# Reshaping a minibinder's interface with a UPF0102 protein

The starting design was a 65-residue minibinder modelled against the UPF0102 protein IPMB12_00420 from Zophobihabitans entericus.

Target sequence: MPTRNSGTRSLNKRQIGTRFEIIARDFLQHHGLIFIDQNCYFKGGEIDLIMQDGLCWVFVEVRFRRNSHFGSAAATVNSSKQQRLITSAMLWLQRQGLNPETEEYRFDIFAITGQEKQWITHVFGA

Starting binder: QETFTVKNKEELKEFSYDFHKRYGDPDWLEYVNATKSLDDEEFIKAEKEYFEYLFSTLGIRFVLQ

The predicted pose of the binder on its target:
Amino acid sequence: MPTRNSGTRSLNKRQIGTRFEIIARDFLQHHGLIFIDQNCYFKGGEIDLIMQDGLCWVFVEVRFRRNSHFGSAAATVNSSKQQRLITSAMLWLQRQGLNPETEEYRFDIFAITGQEKQWITHVFGA
Amino acid sequence: QETFTVKNKEELKEFSYDFHKRYGDPDWLEYVNATKSLDDEEFIKAEKEYFEYLFSTLGIRFVLQ
């Protein structure tokens, strides 16, 4: 019976982006966090990954670094990106019927440099 | 085998910019943005090699045609 030749499969940019976020998801799940959602889009922003750490909602930015020599300062998020992430997180909480003023949440970065993975917690204010 | 293909150097430069804008370092994004409009063979080689390595860690072949 003819089947599609499955020897090679072409991926698009969205599928590649999903693969990138899954790296962070798998790592964080092994560290005891619960997966909630990924690739959440909002007007003016997006959230790469949402996890839960006990009662705390964890909004995760996935980042790829070329090498650690540049990367020490890249653990930070520039102010424009930070604001878009905060706004998106607030919108996400509201969509869940949650009050951002009463919920516990934080923002983390998951940085990937080659095979090295670095999880940086509480990277800016909430 | 899974592949991700860019058709030419121009698509590589645009992919590189989009990737670094979404997931990359701010300093590297500025470099890529400044360089993508230039005919810089060293840059093209560096980006091709970087993505070939990165995608290989995912079991994906990165192809520049």

The binder's first strand paired with the target's backbone at R9 and L11. Its first and third helices covered a hydrophobic patch formed by target I16, F20, I23 and F64. At the rim, binder R22 met the target's acidic E21, E46 and D48, while binder E47 reached target R66.

All structures and outcomes here came from computer prediction, and none was confirmed by experiment. Each design added several swaps to the parent sequence, the best one found up to that point. Swaps are always in the binder, and target residues are labelled as such.

## The paired strand and the hydrophobic patch

The first design combined Q1K, T3K and D18Q. Q1 and T3 had made backbone hydrogen bonds along the target's strand, and D18, in the first helix, had a salt bridge to target K13. Predicted affinity was lower. K3 kept the pairing and touched target T8, but K1 lost the bond to target G7, and Q18 had no steady partner. Removing an acid while adding lysines may have suited this basic region poorly.

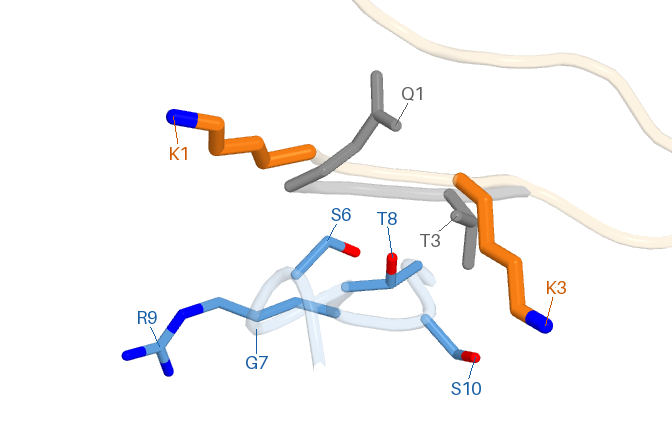
T3K and Q1K beside target G7, T8 and R9, with old side chains in gray, new ones in orange and target residues in blue. Dashes in these pictures mark polar contacts in a single prediction; only those that persist from model to model count as bonds in the text.

Y53T, L58V and I60W altered the third helix and the loop after it. Y53 had rested on target G114, L58 on target F20 and I23, and I60 on target L11, I16 and R19. Predicted affinity fell sharply, and the binder could not be placed reliably. Tryptophan may have been too bulky for its site, or valine too short.

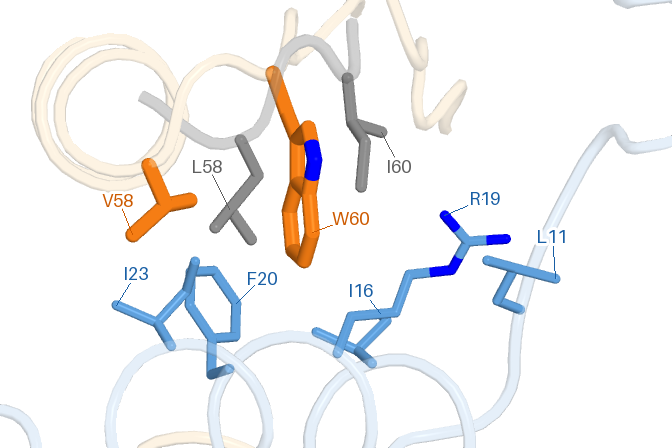
I60W and L58V near target L11, I16, R19, F20 and I23.

Next came E2Y, Y23F and E47Y. E2 had formed salt bridges with target R9 and R19, and E47 with target R66. Y23, in the first helix, had lain against target F20, V62 and F64 and hydrogen-bonded to target E21. This design had much lower predicted affinity and no dependable binding arrangement. Each swap removed a polar group that had a partner, so any could have contributed.

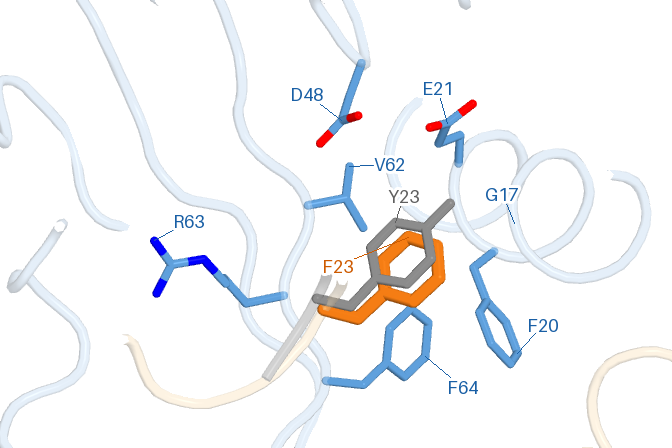
Y23F among target F20, E21, V62 and F64.

H20N, W28L and E42S touched all three helices. H20 had grazed target R66, W28 had leaned on target R66 and F70, and E42 had no lasting contact. Predicted affinity was essentially unchanged, so the parent sequence stayed. N20 hydrogen-bonded to target R66, and L28 reached that arginine but not target F70. Either these peripheral contacts mattered little or the changes cancelled.

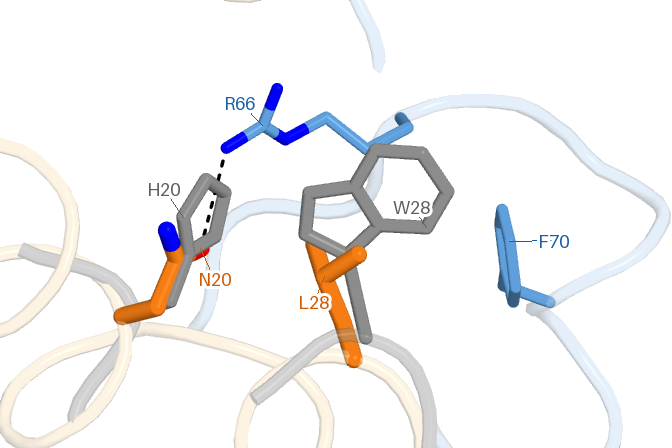
W28L and H20N beside target R66 and F70.

F19M, L54F and F55L rearranged the hydrophobic center. F19 and L54 had both touched target F20 and F64, while F55 had covered target I16 and F20. The result was similar predicted affinity, and the swaps were not kept. M19 and L55 lost target F20, but F54 retained both aromatic partners. The patch appeared to accept a different mix of nonpolar shapes.

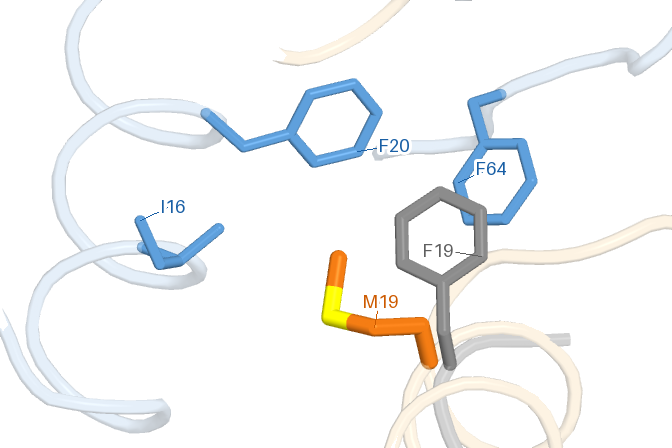
F19M near target I16, F20 and F64.

Another design carried F19E, Y23W and I60K. F19 and Y23 had shared target F20 and F64, and I60 had sat against target L11, I16 and R19. Predicted affinity dropped steeply, with no trustworthy placement. Burying charges against nonpolar side chains is costly, and tryptophan could also have crowded the tyrosine's site.

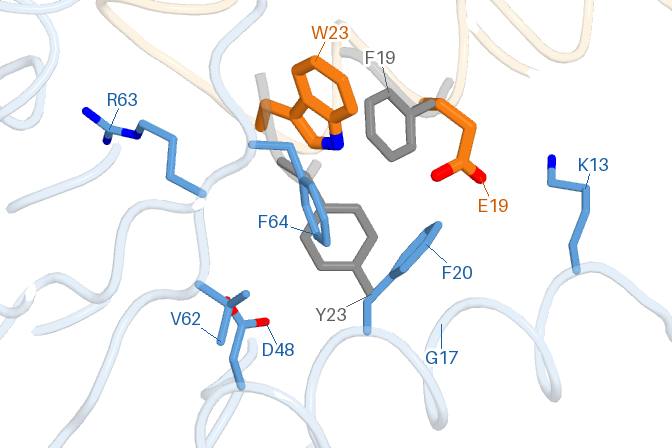
Y23W and F19E, laid onto the parent's pose, near target G17, F20, V62 and F64.

## The charged rim and the strand

T3H, R22G and Y50S replaced a strand-pairing threonine, the arginine bridging target E21, E46 and D48, and a third-helix tyrosine lying on target R66. Predicted affinity was far lower. H3 preserved the pairing and added contacts with target T8 through S10, and S50 hydrogen-bonded to target R66. G22, however, lost all its salt bridges. That was the likeliest cause, especially as glycine also tends to destabilize helices.

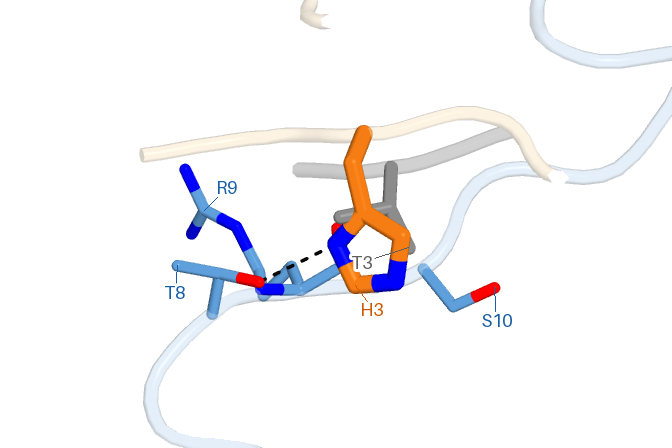
T3H along target T8, R9 and S10.

E2W, T3I and Y23V followed. E2 had engaged target R9 and R19, T3 the target's backbone, and Y23 both target E21 and the hydrophobic patch. A large loss of predicted affinity came with an unresolved binding position. Tryptophan could not replace the acid's charge, and valine had neither the tyrosine's reach nor its hydroxyl.

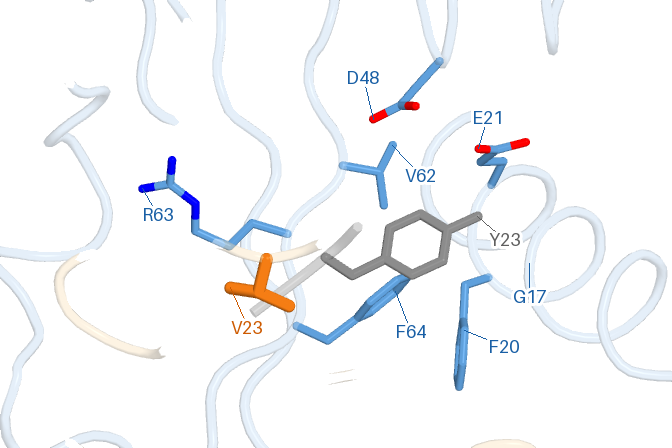
Y23V facing target F20, E21, V62 and F64.

Q1M, E2Q and D18H changed the residue paired with target G7 and R9, along with the acids serving target R9, R19 and K13. Predicted affinity came out much lower. M1 only brushed target R9, Q2 kept a hydrogen bond to target R19 without the salt bridges, and H18 made no steady contact. Glutamine closely matches glutamate in shape, suggesting that charge mattered, although the loosened strand end offered another explanation.

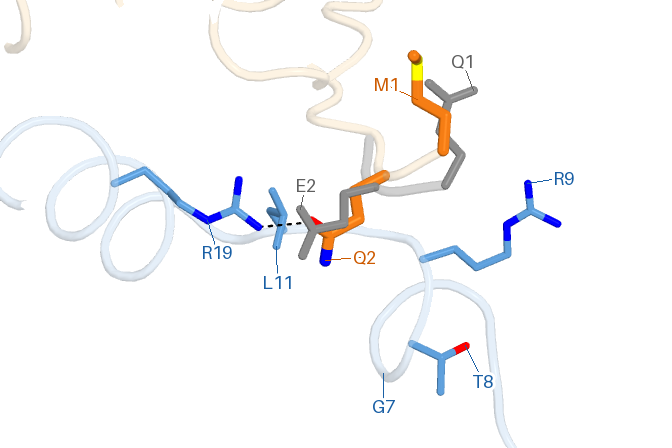
E2Q and Q1M beside target G7, R9, L11 and R19.

## The third helix and its neighbors

T3K returned, this time with Y50D and L58M. T3 had paired with target R9 and L11, Y50 had rested on target R66, and L58 had touched target F20 and I23. Predicted affinity was higher, and this design became the parent sequence. K3 added contact with target T8, and D50 placed a negative charge beside target R66. M58 kept leucine's partners and also met target R19, including through a backbone hydrogen bond.

Methionine's reach and aspartate's charge were both plausible contributors, but neither was isolated. T3K had also appeared in a design with lower predicted affinity, showing how much a swap's companions could matter.

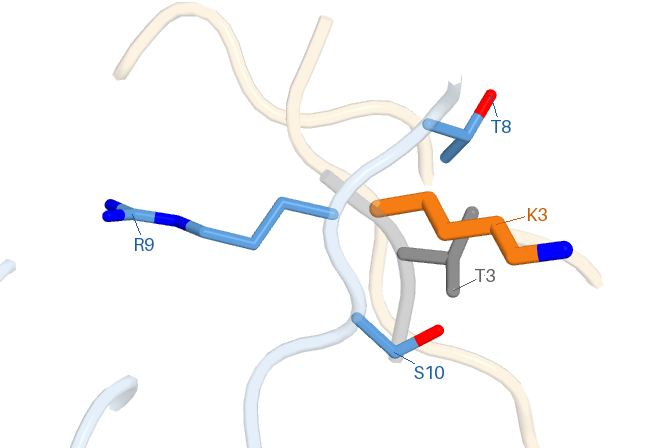
T3K next to target T8, R9 and S10.

On this new parent, E2S, F51Y and L54R were tried. E2 still bridged target R9 and R19, F51 touched target F64, and L54 lay against target F20 and F64. Predicted affinity plunged, and the complex could not be modelled with confidence. The design had given up salt bridges and pushed polar groups toward an aromatic patch, both probably unfavorable.

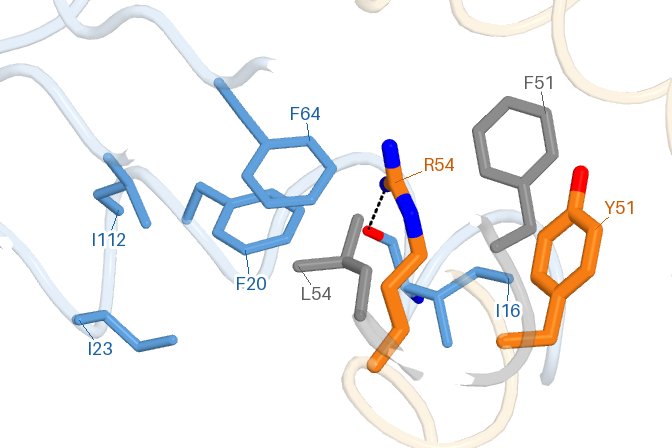
L54R and F51Y near target I16, F20, F64 and I112.

K3Q, L38I and Y53V came next. K3 had touched target T8 while pairing with the strand, loop residue L38 had skimmed target R66, and Y53 had covered target G114 and Q115. Predicted affinity rose, and all three swaps passed into the parent sequence. Q3 kept the same contacts, I38 had no steady partner, and V53 retained only target G114. The contacts did not explain the gain, though removing a positive charge near target R9 might have helped.

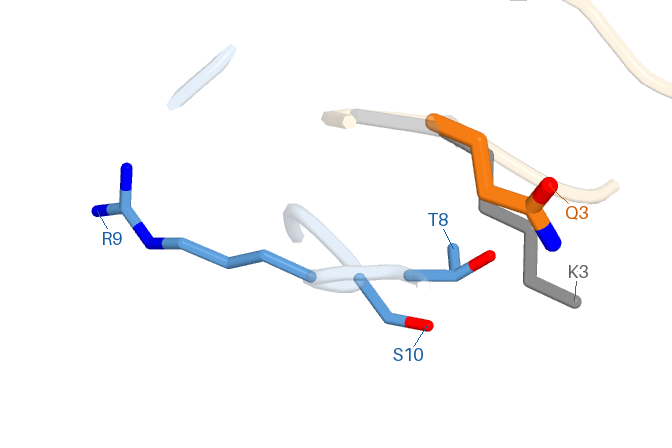
K3Q alongside target T8, R9 and S10.

## Around the target's aromatic pair

F19D, Y23F and D25Q altered the first helix and the following loop. F19 had touched target F20 and F64, Y23 had hydrogen-bonded to target G17 and E21, and D25 had salt bridges to target R63 and R65. Predicted affinity was far lower, and no convincing placement emerged. An acid on the hydrophobic patch, a missing hydroxyl and a neutralized loop were all possible causes.

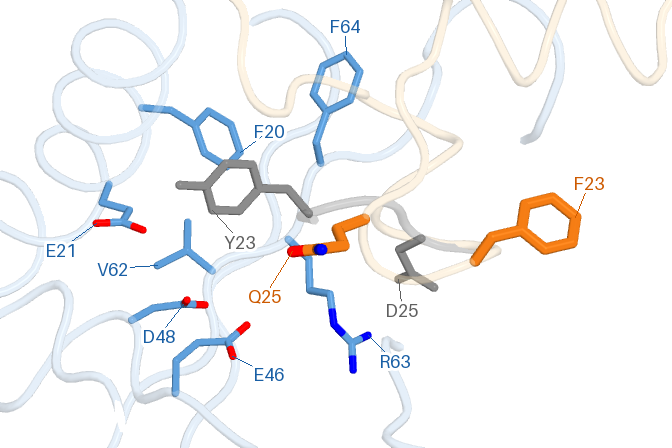
Y23F and D25Q, laid onto the parent's pose, near target F20, E21, R63 and F64.

F4Y, A46S and D50S sampled the edges. Strand residue F4 had touched target N12 and I16. In the third helix, A46 had faintly contacted target R66 and S68, and D50 had hydrogen-bonded to target N67 and S68. Predicted affinity held about level, leaving the parent in place. Y4 added target K13, and both serines met target R66, while D25 lost some contacts. Aspartate at position 50 thus seemed replaceable, at least in this combination.

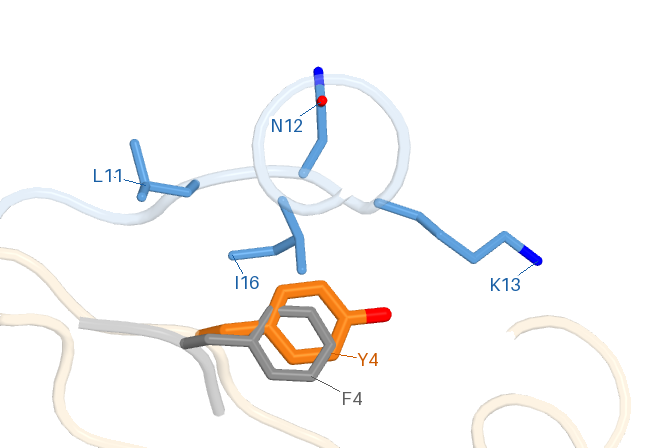
F4Y beside target N12, K13 and I16.

F4D, D25E and L54Y replaced the ring on target N12 and I16, the acid between target R63 and R65, and the leucine on target F20 and F64. Predicted affinity declined greatly, and the binder shifted. D4 and E25 made only glancing contacts, Y54 moved toward target I16 and I23, and E2 lost its bridge to target R19. Keeping the charge at position 25 did not preserve its salt bridges, perhaps because of the shift.

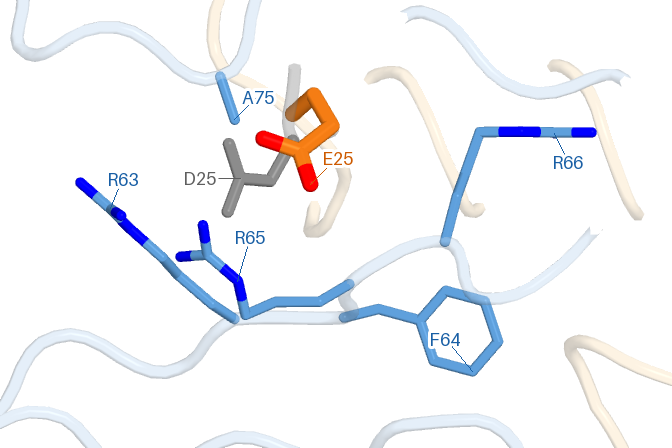
D25E near target R63, F64, R65 and R66.

L54Y was also combined with E2D and F55L. L54 had touched target F20 and F64, E2 had bridged target R9 and R19, and F55 had rested on target I16. Here too, predicted affinity was much lower. D2 kept its salt bridges and L55 its partner, while Y54 added backbone hydrogen bonds to target R65, I112 and G114. Elsewhere, D25, D27 and M58 lost hydrogen bonds. Since L54F and F55L had been tolerated together earlier, the tyrosine's hydroxyl or the shorter acid was the more likely problem.

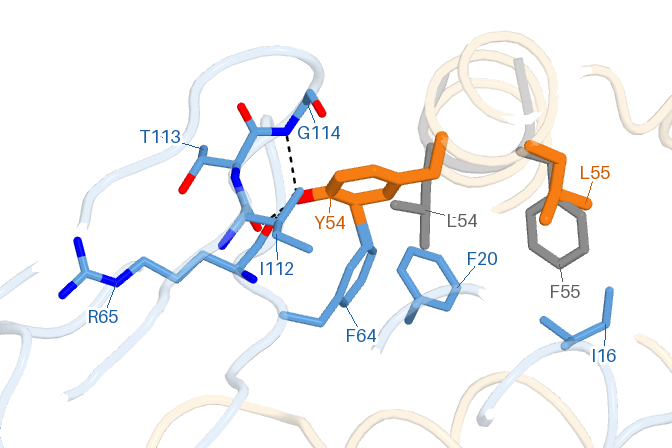
L54Y and F55L among target I16, F20, F64, I112 and G114.

Q1L, F4W and D18W changed the residue paired with target R9, the ring against target N12 and I16, and the salt bridge to target K13. This design had lower predicted affinity. L1 paired with target G7 and R9, but W4 lost target N12, and W18 touched target K13 without a complementary charge. Those losses may have outweighed the extra pairing.

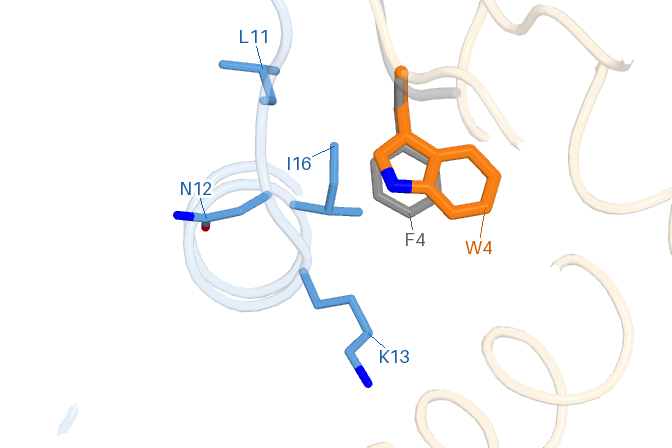
F4W beside target N12, K13 and I16.

## What the target favors

The best design came from the K3Q, L38I and Y53V step. It differed from the start by T3Q, L38I, Y50D, Y53V and L58M, and had higher predicted affinity and a confidently modelled interface.

Final binder: QEQFTVKNKEELKEFSYDFHKRYGDPDWLEYVNATKSIDDEEFIKAEKEDFEVLFSTMGIRFVLQ

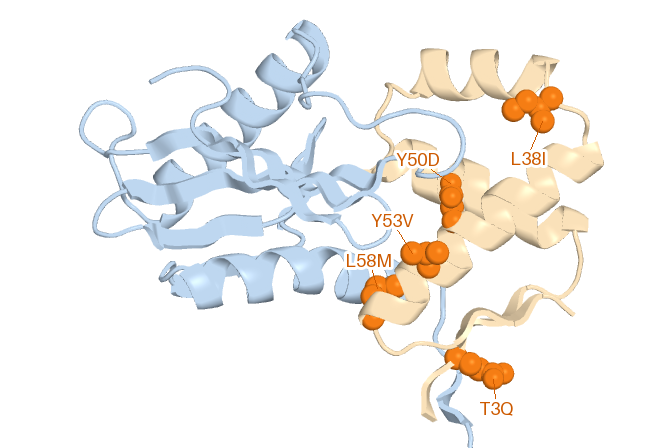
The whole final complex, with the target in pale blue, the binder in pale orange and side chains that differ from the start as orange spheres.

Because swaps always came in groups, preferences at single positions remain inferences. The predictions favored a binder strand paired with target R9 and L11, with phenylalanine or tyrosine at position 4. Over target I16, F20, I23 and F64, they favored nonpolar side chains at binder positions 19, 51, 54, 55, 58 and 60, with some freedom in shape. Binder Y23 suited the boundary, offering a ring to target F20 and a hydroxyl to target E21, and every design that replaced it had far lower predicted affinity.

Around this center, the predictions favored matched charges: binder E2 for target R9 and R19, D18 for target K13, R22 for the target's acidic cluster, and D25 for target R63 and R65. Binder positions 3, 50 and 53 allowed more variety. They disfavored removing those charges, changing the length of E2 or D25, and placing charged groups or extra hydroxyls on the hydrophobic patch.